Shaping a minibinder against a Myxococcia thioesterase domain

How can a small helical protein grip a surface where oily side chains, charged groups and exposed backbone lie side by side? Burying nonpolar atoms is generally favorable, but covering a polar group costs it its water and calls for a new partner. The target here, a thioesterase domain-containing protein from Myxococcia, poses that problem to a 71-residue binder. All structures and effects described are computed, and none has been measured in the laboratory.

Target sequence: MDATIMSLMRPDIRLAEGGRSELRFEARPEFTIPGGSVQGGIVAVWLDMAMAVAGEGSFSTADLQLQILRPVREGPFDALGSIVREGRRIVFAEAELRAPDGTVLARGRQTAVPVAQTPAP

Starting binder: SNSDFIAFIIVEYLGDQLKKTRKKMAEGDSDELEEEFRRLLRLLKELSAKAIERYGEPGAKVVARVFAKLQ

Co-folded model of the target and the binder:
């Protein structure tokens, strides 16, 4: 089956262990605005994916915040996700997007709800 | 809902990436491609186990399908 969002974004998943993840993304022409920066909404998707992989797909986003600290240009980019806290009813997660030299280009964080083991009514 | 199955999307994606890596290896193998294959396979096994643990039979069916396609 073709996983639509994963197929579109094409992350290279490099790590998913211990509530941490590392995804690598390329800057692609279809995701960039004039001037060569990746569009901010795309950066939000990448960071959300990093957090989702860090959580092994076990939670759904309730609130997502993004700060773009520097222009996101050229690539490749490393999105590093972490589960900050996992409670019974609420999960906190964060992620950073980094340039190859380690410079932090963007940060994300979210509040999320654990996915039920059975389908929600 | 689609949010209840994010774990399955990740597992299927890893399976697809493994197939692509194996195709590249058949066209010209390298140490880098073999390391990539081992890394992706480890991730697939780990995340498959978590999908089964969390979702039971629906997860087991997705995992079985993904591994069957890798043969």
């Amino acid at each position: 089956m073709d996983a639509t969002i994963m197929s579109l974004m094409r992350p290279d998943i490099r790590l998913a262990e211990g509530g941490r993840s590392e995804l690598r993304f390329e800057a692609r022409p279809e995701f960039t605005i004039p001037g060569g920066s990746v569009q901010g909404g795309i950066v939000a998707v990448w960071l959300d994916m990093a957090m989702a992989v860090a959580g092994e797909g076990s939670f759904s986003t309730a609130d997502l915040q993004l700060q773009i600290l520097r222009p996101v240009r050229e690539g490749p980019f490393d999105a590093l996700g972490s589960i900050v806290r996992e409670g019974r009813r609420i999960v906190f997660a964060e992620a950073e997007l980094r340039a190859p030299d380690g410079t932090v280009l963007a940060r994300g964080r979210q509040t999320a709800v654990p996915v039920a083991q059975t389908p929600a009514p | 809902s689609n949010s209840d199955f994010i774990a399955f999307i990740i597992v299927e994606y890893l399976g697809d990436q493994l197939k692509k890596t194996r195709k590249k290896m058949a066209e010209g193998d390298s140490d880098e491609l073999e390391e990539e294959f081992r890394r992706l396979l480890r991730l697939l096994k780990e995340l498959s186990a978590k999908a089964i643990e969390r979702y039971g039979e629906p997860g087991a069916k997705v995992v079985a399908r993904v591994f069957a396609k890798l043969q």

The binder meets the target mainly through its first two helices. Each mutant is compared with the parent sequence, meaning the best design up to that point. Residues belong to the binder unless identified as the target's.

1. Q: What does Glu36→Lys do in the second helix?
A: It is predicted to boost binding. Glu36 has no lasting contact, whereas Lys36 just reaches target Asp12, and a positive charge plausibly suits that acidic neighbor better. Asp16 also gains contact with target Met1. Lys36 enters the parent sequence.

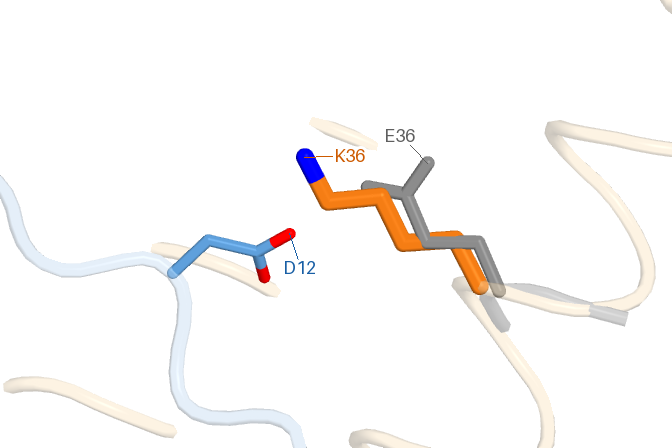
Glu36→Lys near target Asp12, with the old side chain gray, the new one orange and target residues blue, as in all close-ups. Each close-up shows one of several predicted models, with close polar atoms joined by dashes; only those that persist from model to model count as bonds in the text.

2. Q: How does Ala7→Ser/Ile9→Tyr fare in the first helix?
A: The pair is expected to hurt. Ser7 rests against target Gly57 as alanine does, but Tyr9 only grazes target Met6, which isoleucine covers. The weaker nonpolar fit may be responsible, though the new hydroxyl at position 7 could contribute. The parent sequence stands.

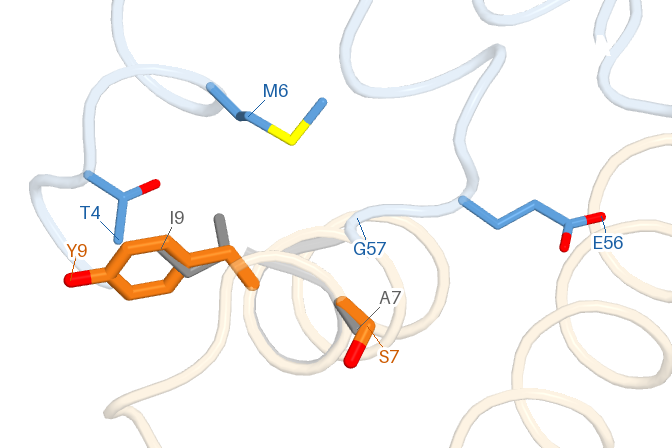
Ala7→Ser/Ile9→Tyr with target Thr4, Met6, Glu56 and Gly57.

3. Q: What follows from Ile9→Met/Arg54→Ile, one substitution in each helix?
A: Predicted binding is about the same. Met9 keeps target Met6 and adds target Thr4 and Ile5. Ile54 still lies against target Ser58 but lacks arginine's salt bridge and backbone hydrogen bond to target Glu56. A gain may offset a loss, or both may matter little. Neither is kept.

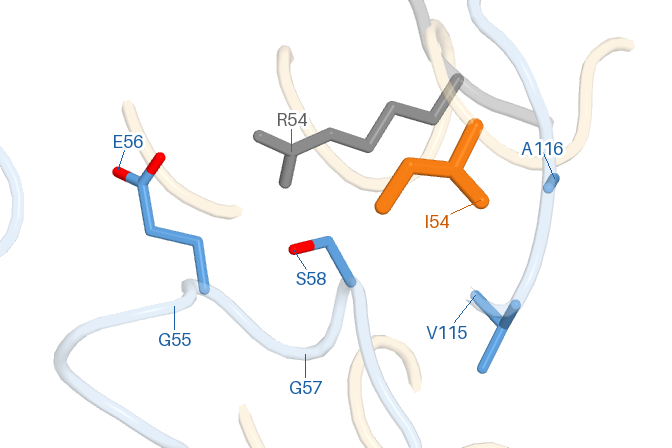
Arg54→Ile beside target Glu56, Ser58 and Val115.

4. Q: What happens with the smaller side chains of Ile6→Val/Ala7→Gly?
A: They are predicted to diminish binding. Val6 still meets target Gly57, but Gly7 merely brushes it and target Glu56. Lost bulk and glycine's poor helix propensity may outweigh a new hydrogen bond from Tyr55 to the target's Gly57 backbone. The mutant is dropped.

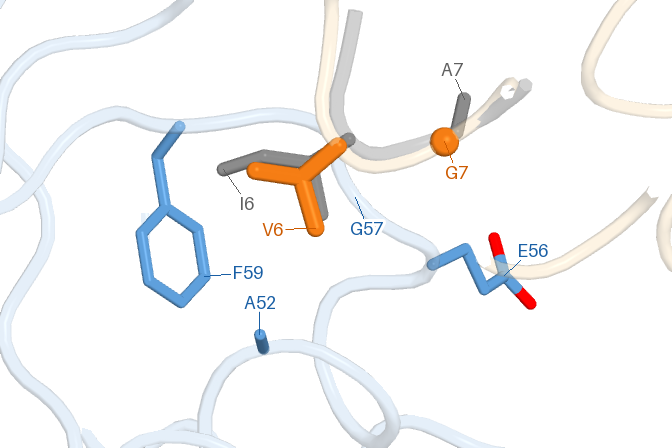
Ile6→Val/Ala7→Gly with target Ala52, Glu56, Gly57 and Phe59.

5. Q: And Ile9→Ala/Arg54→Ser?
A: This mutant is expected to hurt. Ala9 hardly reaches target Met6, Ser54 gives up arginine's hold on target Glu56 and Ser58, and Asp16 leaves target Met1. Unlike the pair in mutant 3, these side chains seem too short to preserve contact. The parent sequence is unchanged.

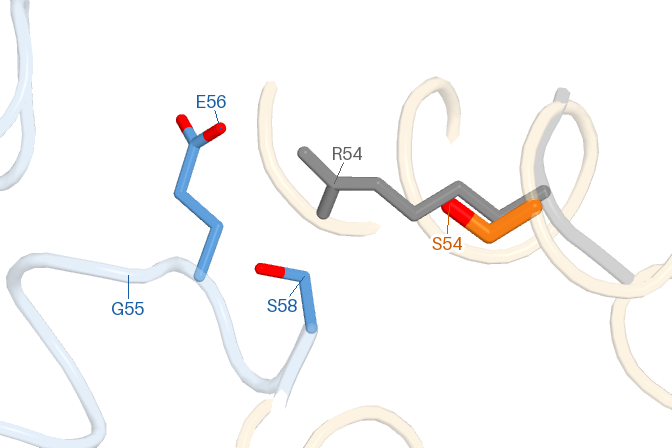
Arg54→Ser near target Gly55, Glu56 and Ser58.

6. Q: What is the effect of Phe5→Asn/Leu47→Met?
A: Together they are expected to help, and both are carried forward. Position 5, in a loop, trades a ring against target Val115 for faint contact with that residue and target Gly57. In the second helix, Met47 lies against target Glu56 just as leucine does. Flexible methionine may fit better, but the contacts do not explain the gain.

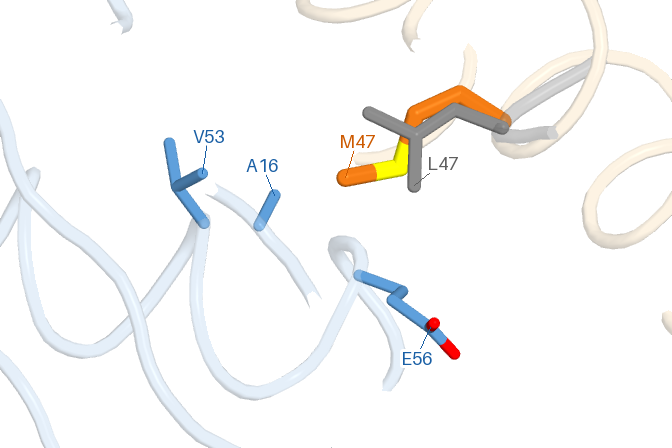
Leu47→Met among target Ala16, Val53 and Glu56.

7. Q: How does Glu53→Thr/Tyr55→Lys behave at the end of the second helix?
A: It is predicted to diminish binding sharply and is discarded. Position 53 loses only a glancing contact with target Thr118. Tyr55, however, covers target Val115 and Gln117, while lysine scarcely reaches the valine, so the missing ring is the likelier cause. Arg54 also leaves target Ser58, and a new salt bridge from Lys50 to target Glu56 does not compensate.

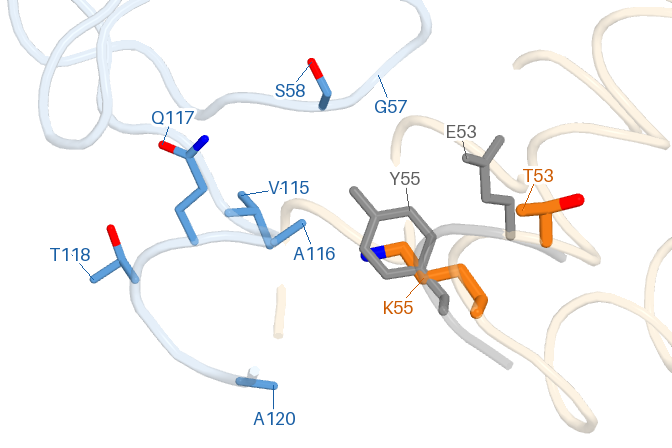
Glu53→Thr/Tyr55→Lys with target Val115, Gln117 and Thr118.

8. Q: What about Glu53→Val/Gly56→Trp, which puts a large ring in the following loop?
A: The combination is expected to hurt. Val53 loses its light touch on target Thr118, while Trp56 settles against target Thr118 and Pro121. As in mutant 7, Lys50 pairs with target Glu56 and Arg54 leaves target Ser58. Replacing a flexible glycine may strain the loop, or Glu53 may matter indirectly. Both original residues stay.

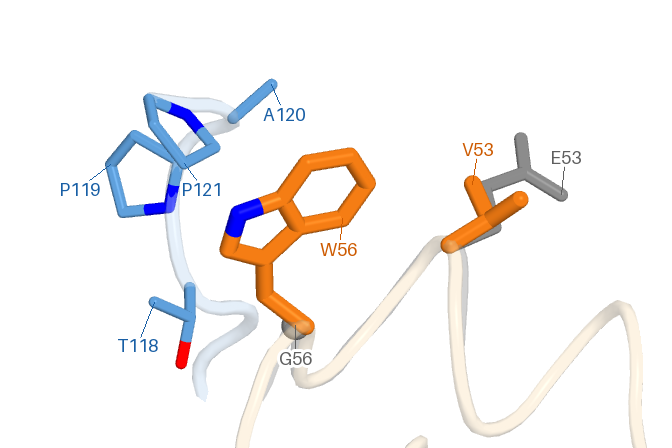
Glu53→Val/Gly56→Trp along target Thr118, Pro119, Ala120 and Pro121.

9. Q: What does Ile9→Ala/Tyr13→Glu do to the first helix's interface?
A: A large drop in binding is predicted, and the pair is dropped. Tyr13 nestles among target Met6, Ser7, Arg10, Pro11 and Ile13 and hydrogen-bonds to the proline's backbone. Glu13 retains only the methionine, and Ala9 shifts to target Asp2 and Ala3. Gln17 picks up the hydrogen bond, which suggests that the ring's broad contact is the harder thing to replace.

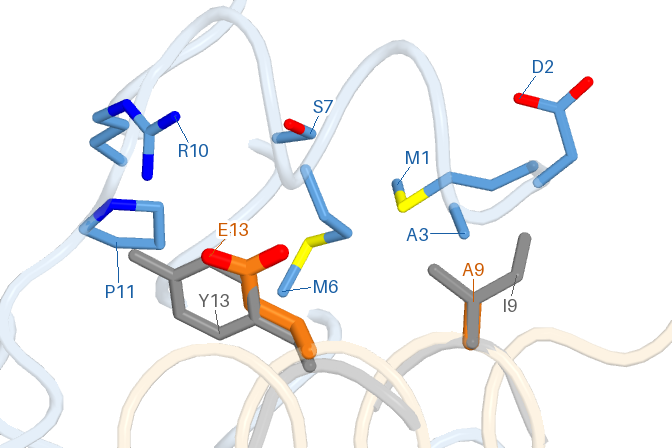
Ile9→Ala/Tyr13→Glu with target Ala3, Met6, Ser7, Arg10 and Pro11.

10. Q: What comes of Arg54→Lys, which keeps the charge?
A: It is predicted to diminish binding, so arginine stays. In this parent, Arg54 forms a salt bridge with target Glu56, lies against target Ser58 and Gln117, and makes a backbone-to-backbone hydrogen bond with target Thr118. Lysine keeps only the serine contact. Positive charge alone appears insufficient, and since isoleucine is tolerated alongside Met9, shape probably counts too.

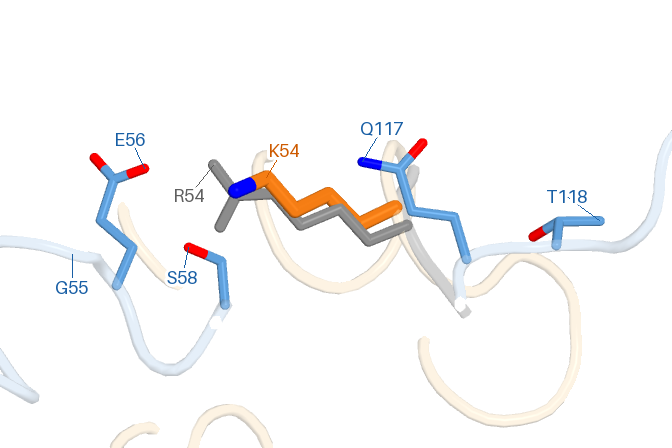
Arg54→Lys with target Glu56, Ser58, Gln117 and Thr118.

11. Q: How does Leu43→Ala/Arg54→Glu compare?
A: It is expected to hurt badly. Leu43 covers target Ile13 and Ala16, but alanine only skims the latter. Glu54 holds no steady contact and may be repelled by target Glu56. Arg39 also loses its hydrogen bond to the target's Ile13 backbone. Either substitution could dominate, and neither is kept.

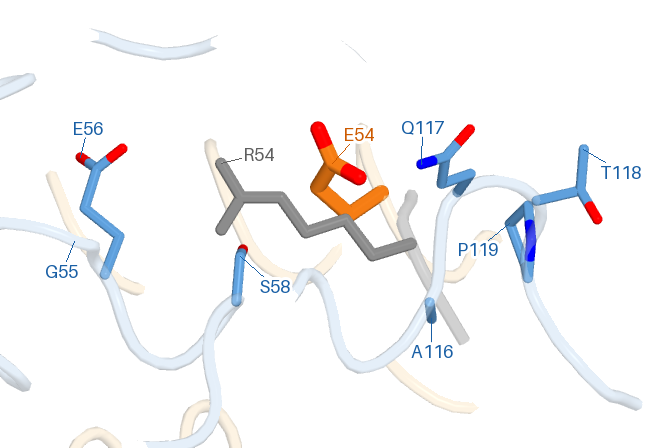
Arg54→Glu near target Glu56, Ser58, Gln117 and Thr118.

12. Q: What is the result of Met47→Glu/Gly56→Trp?
A: Predicted binding falls steeply, and the mutant cannot be placed reliably on the target, so its contacts are unknown. Met47 lies against target Glu56, where a second carboxylate would be unwelcome. Because Trp56 does less harm in mutant 8, Glu47 is the stronger suspect. The parent sequence stands.

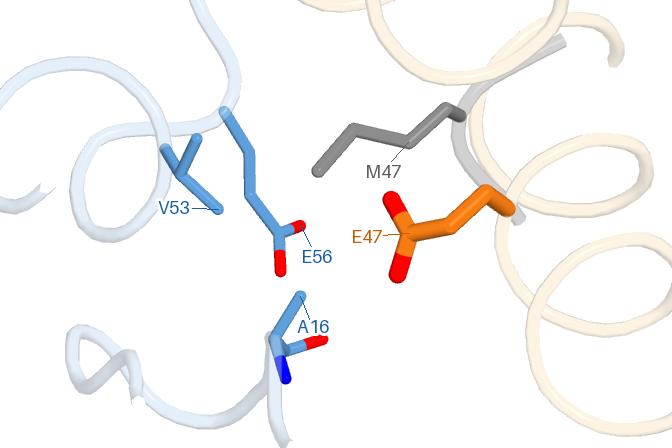
Met47→Glu with target Ala16, Val53 and Glu56.

13. Q: What does Lys20→Glu/Glu46→Phe bring?
A: The pair is predicted to boost binding and joins the parent sequence. In the first helix, Glu20 forms a salt bridge with target Arg10, where lysine has no steady partner. In the second, Glu46 only grazes target Ala16, while Phe46 lies against target Glu56, and Met47 now reaches target Val53. Both charge pairing and tighter packing are plausible contributors.

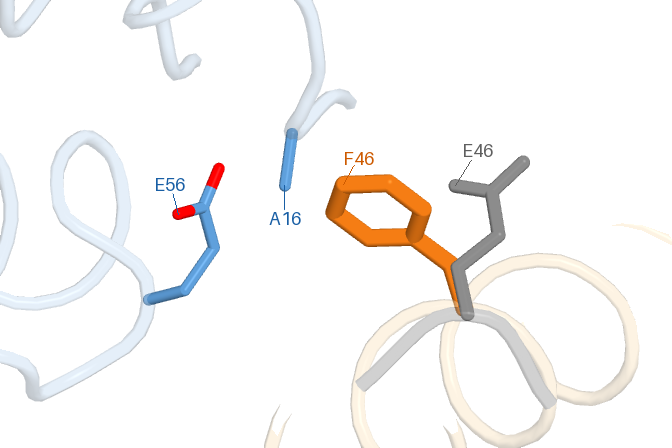
Glu46→Phe with target Ala16 and Glu56.

14. Q: What happens with Leu43→Arg/Met47→Leu?
A: This is expected to hurt severely and is not retained. Arg43 hydrogen-bonds to the target's Arg14 backbone and still meets target Leu15 and Ala16, but abandons target Ile13. Leu47 loses target Val53, and Arg39 loses its hydrogen bond to the target's Ile13 backbone. Since earlier parents carry Leu47, a charge in the nonpolar seat at position 43 is probably the larger problem.

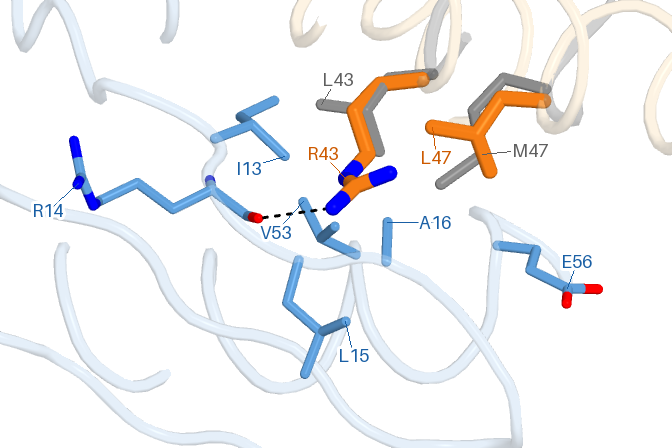
Leu43→Arg/Met47→Leu with target Ile13, Arg14, Leu15, Ala16, Val53 and Glu56.

15. Q: How does Ile9→Leu/Phe37→Ala turn out?
A: No real change in binding is predicted. Leu9 contacts target Thr4 in place of Met6, and position 37, in the second helix, has no steady target contact either way. The salt bridge from Glu20 to target Arg10 disappears at little apparent cost. The parent sequence is retained.

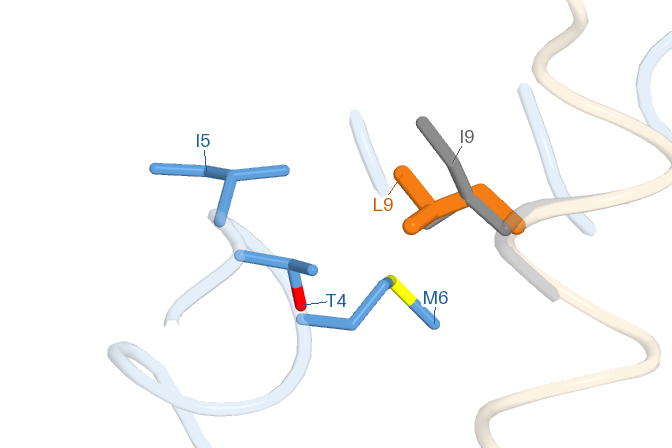
Ile9→Leu beside target Thr4, Ile5 and Met6.

16. Q: What does Glu20→Leu do on its own?
A: It is expected neither to help nor to hurt, and Glu20 stays. Leucine gives up the salt bridge to target Arg10 and finds no other partner. That bridge therefore seems to add little, pointing to Phe46 as the likelier source of the gain in mutant 13, although removing Lys20 may also count.

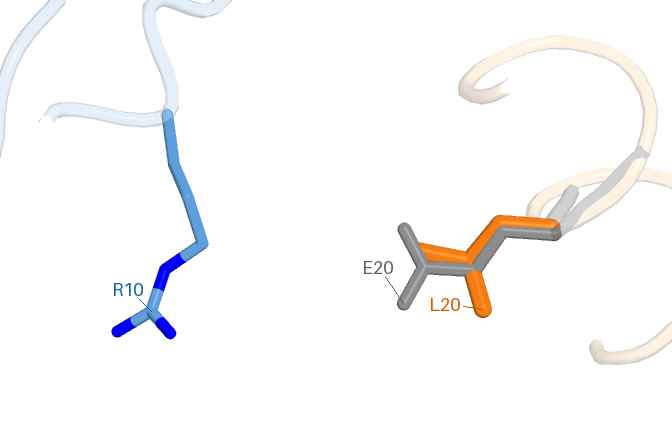
Glu20→Leu near target Arg10.

17. Q: What about Ile9→Leu/Leu14→Lys?
A: The pair is predicted to diminish binding greatly, leaving no trustworthy model of the complex. Leu9 is tolerated in mutant 15, so suspicion falls on Lys14. Leu14 rests on target Ile13, a nonpolar contact that a charged side chain would probably disrupt. The mutant is discarded.

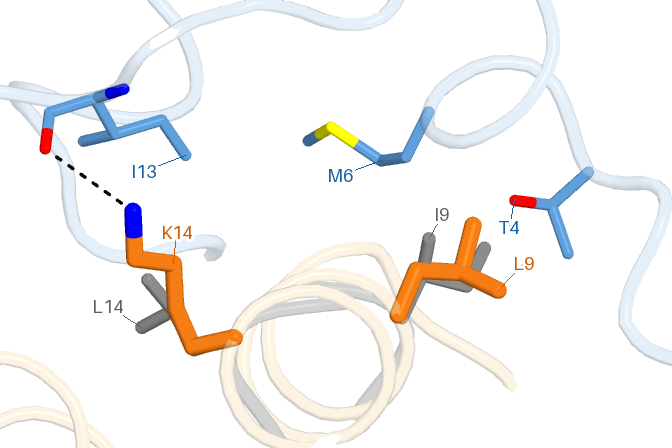
Ile9→Leu/Leu14→Lys with target Thr4, Met6 and Ile13.

18. Q: What is the outcome of Ala7→Val/Asp16→Arg?
A: It is expected to hurt and is not kept. Val7 only brushes target Glu56 and Gly57, while Arg16 trades target Met1 for a hydrogen bond to target Ser7. Elsewhere, Tyr13 loses target Ser7, Met47 target Val53, and Tyr55 target Val115. These scattered losses suggest that the binder shifts, perhaps because branched valine fits poorly.

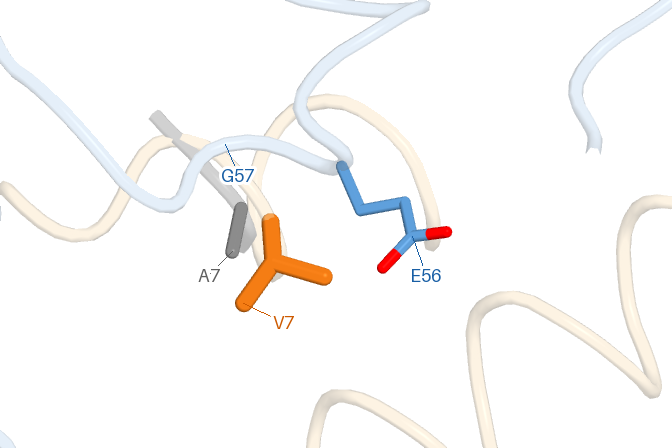
Ala7→Val beside target Glu56 and Gly57.

The best design overall is mutant 13, which carries Phe5→Asn/Lys20→Glu/Glu36→Lys/Glu46→Phe/Leu47→Met. It is predicted to bind far better than the starting binder, and its interface is modelled with confidence.

Final binder: SNSDNIAFIIVEYLGDQLKETRKKMAEGDSDELEEKFRRLLRLLKFMSAKAIERYGEPGAKVVARVFAKLQ

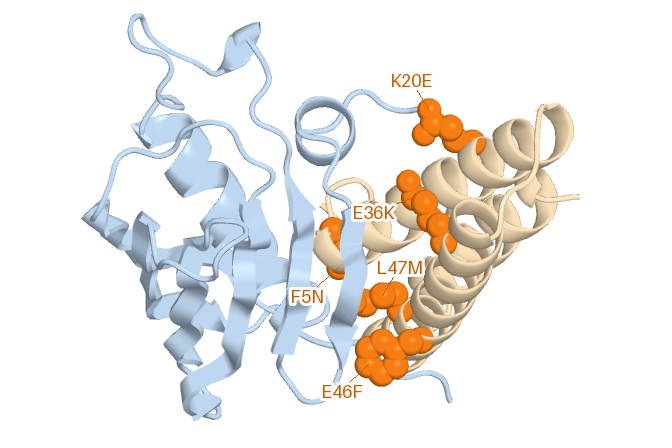
The final complex, with the target pale blue, the binder pale orange and the side chains that differ from the start as orange spheres.

What, then, does this target want? The predictions favor a largely nonpolar interface anchored by tyrosines, although most evidence comes from paired substitutions. In the first helix, they favor Ile6 and a small Ala7 against target Gly57, a sizeable aliphatic residue at position 9, Tyr13 between target Met6 and Pro11, and Leu14 on target Ile13.

In the second helix, they favor Leu43 over target Ile13, Leu15 and Ala16, Phe46 and Met47 against target Glu56 and neighboring Val53, and Tyr55 on target Val115 and Gln117. Charge is best placed around this core, with Lys36 near target Asp12 and with arginine rather than lysine at position 54, by target Glu56. Arg39 pairs with target Asp12 but is never varied, while the Glu20 salt bridge appears optional.

The predictions argue against charged replacements at positions 13, 14, 43, 47 and 55, an acid at position 54, short side chains at 9 and 43, and tryptophan in place of the binder's Gly56. In these models, a new hydrogen bond or salt bridge does not make up for losing a well-fitted nonpolar contact.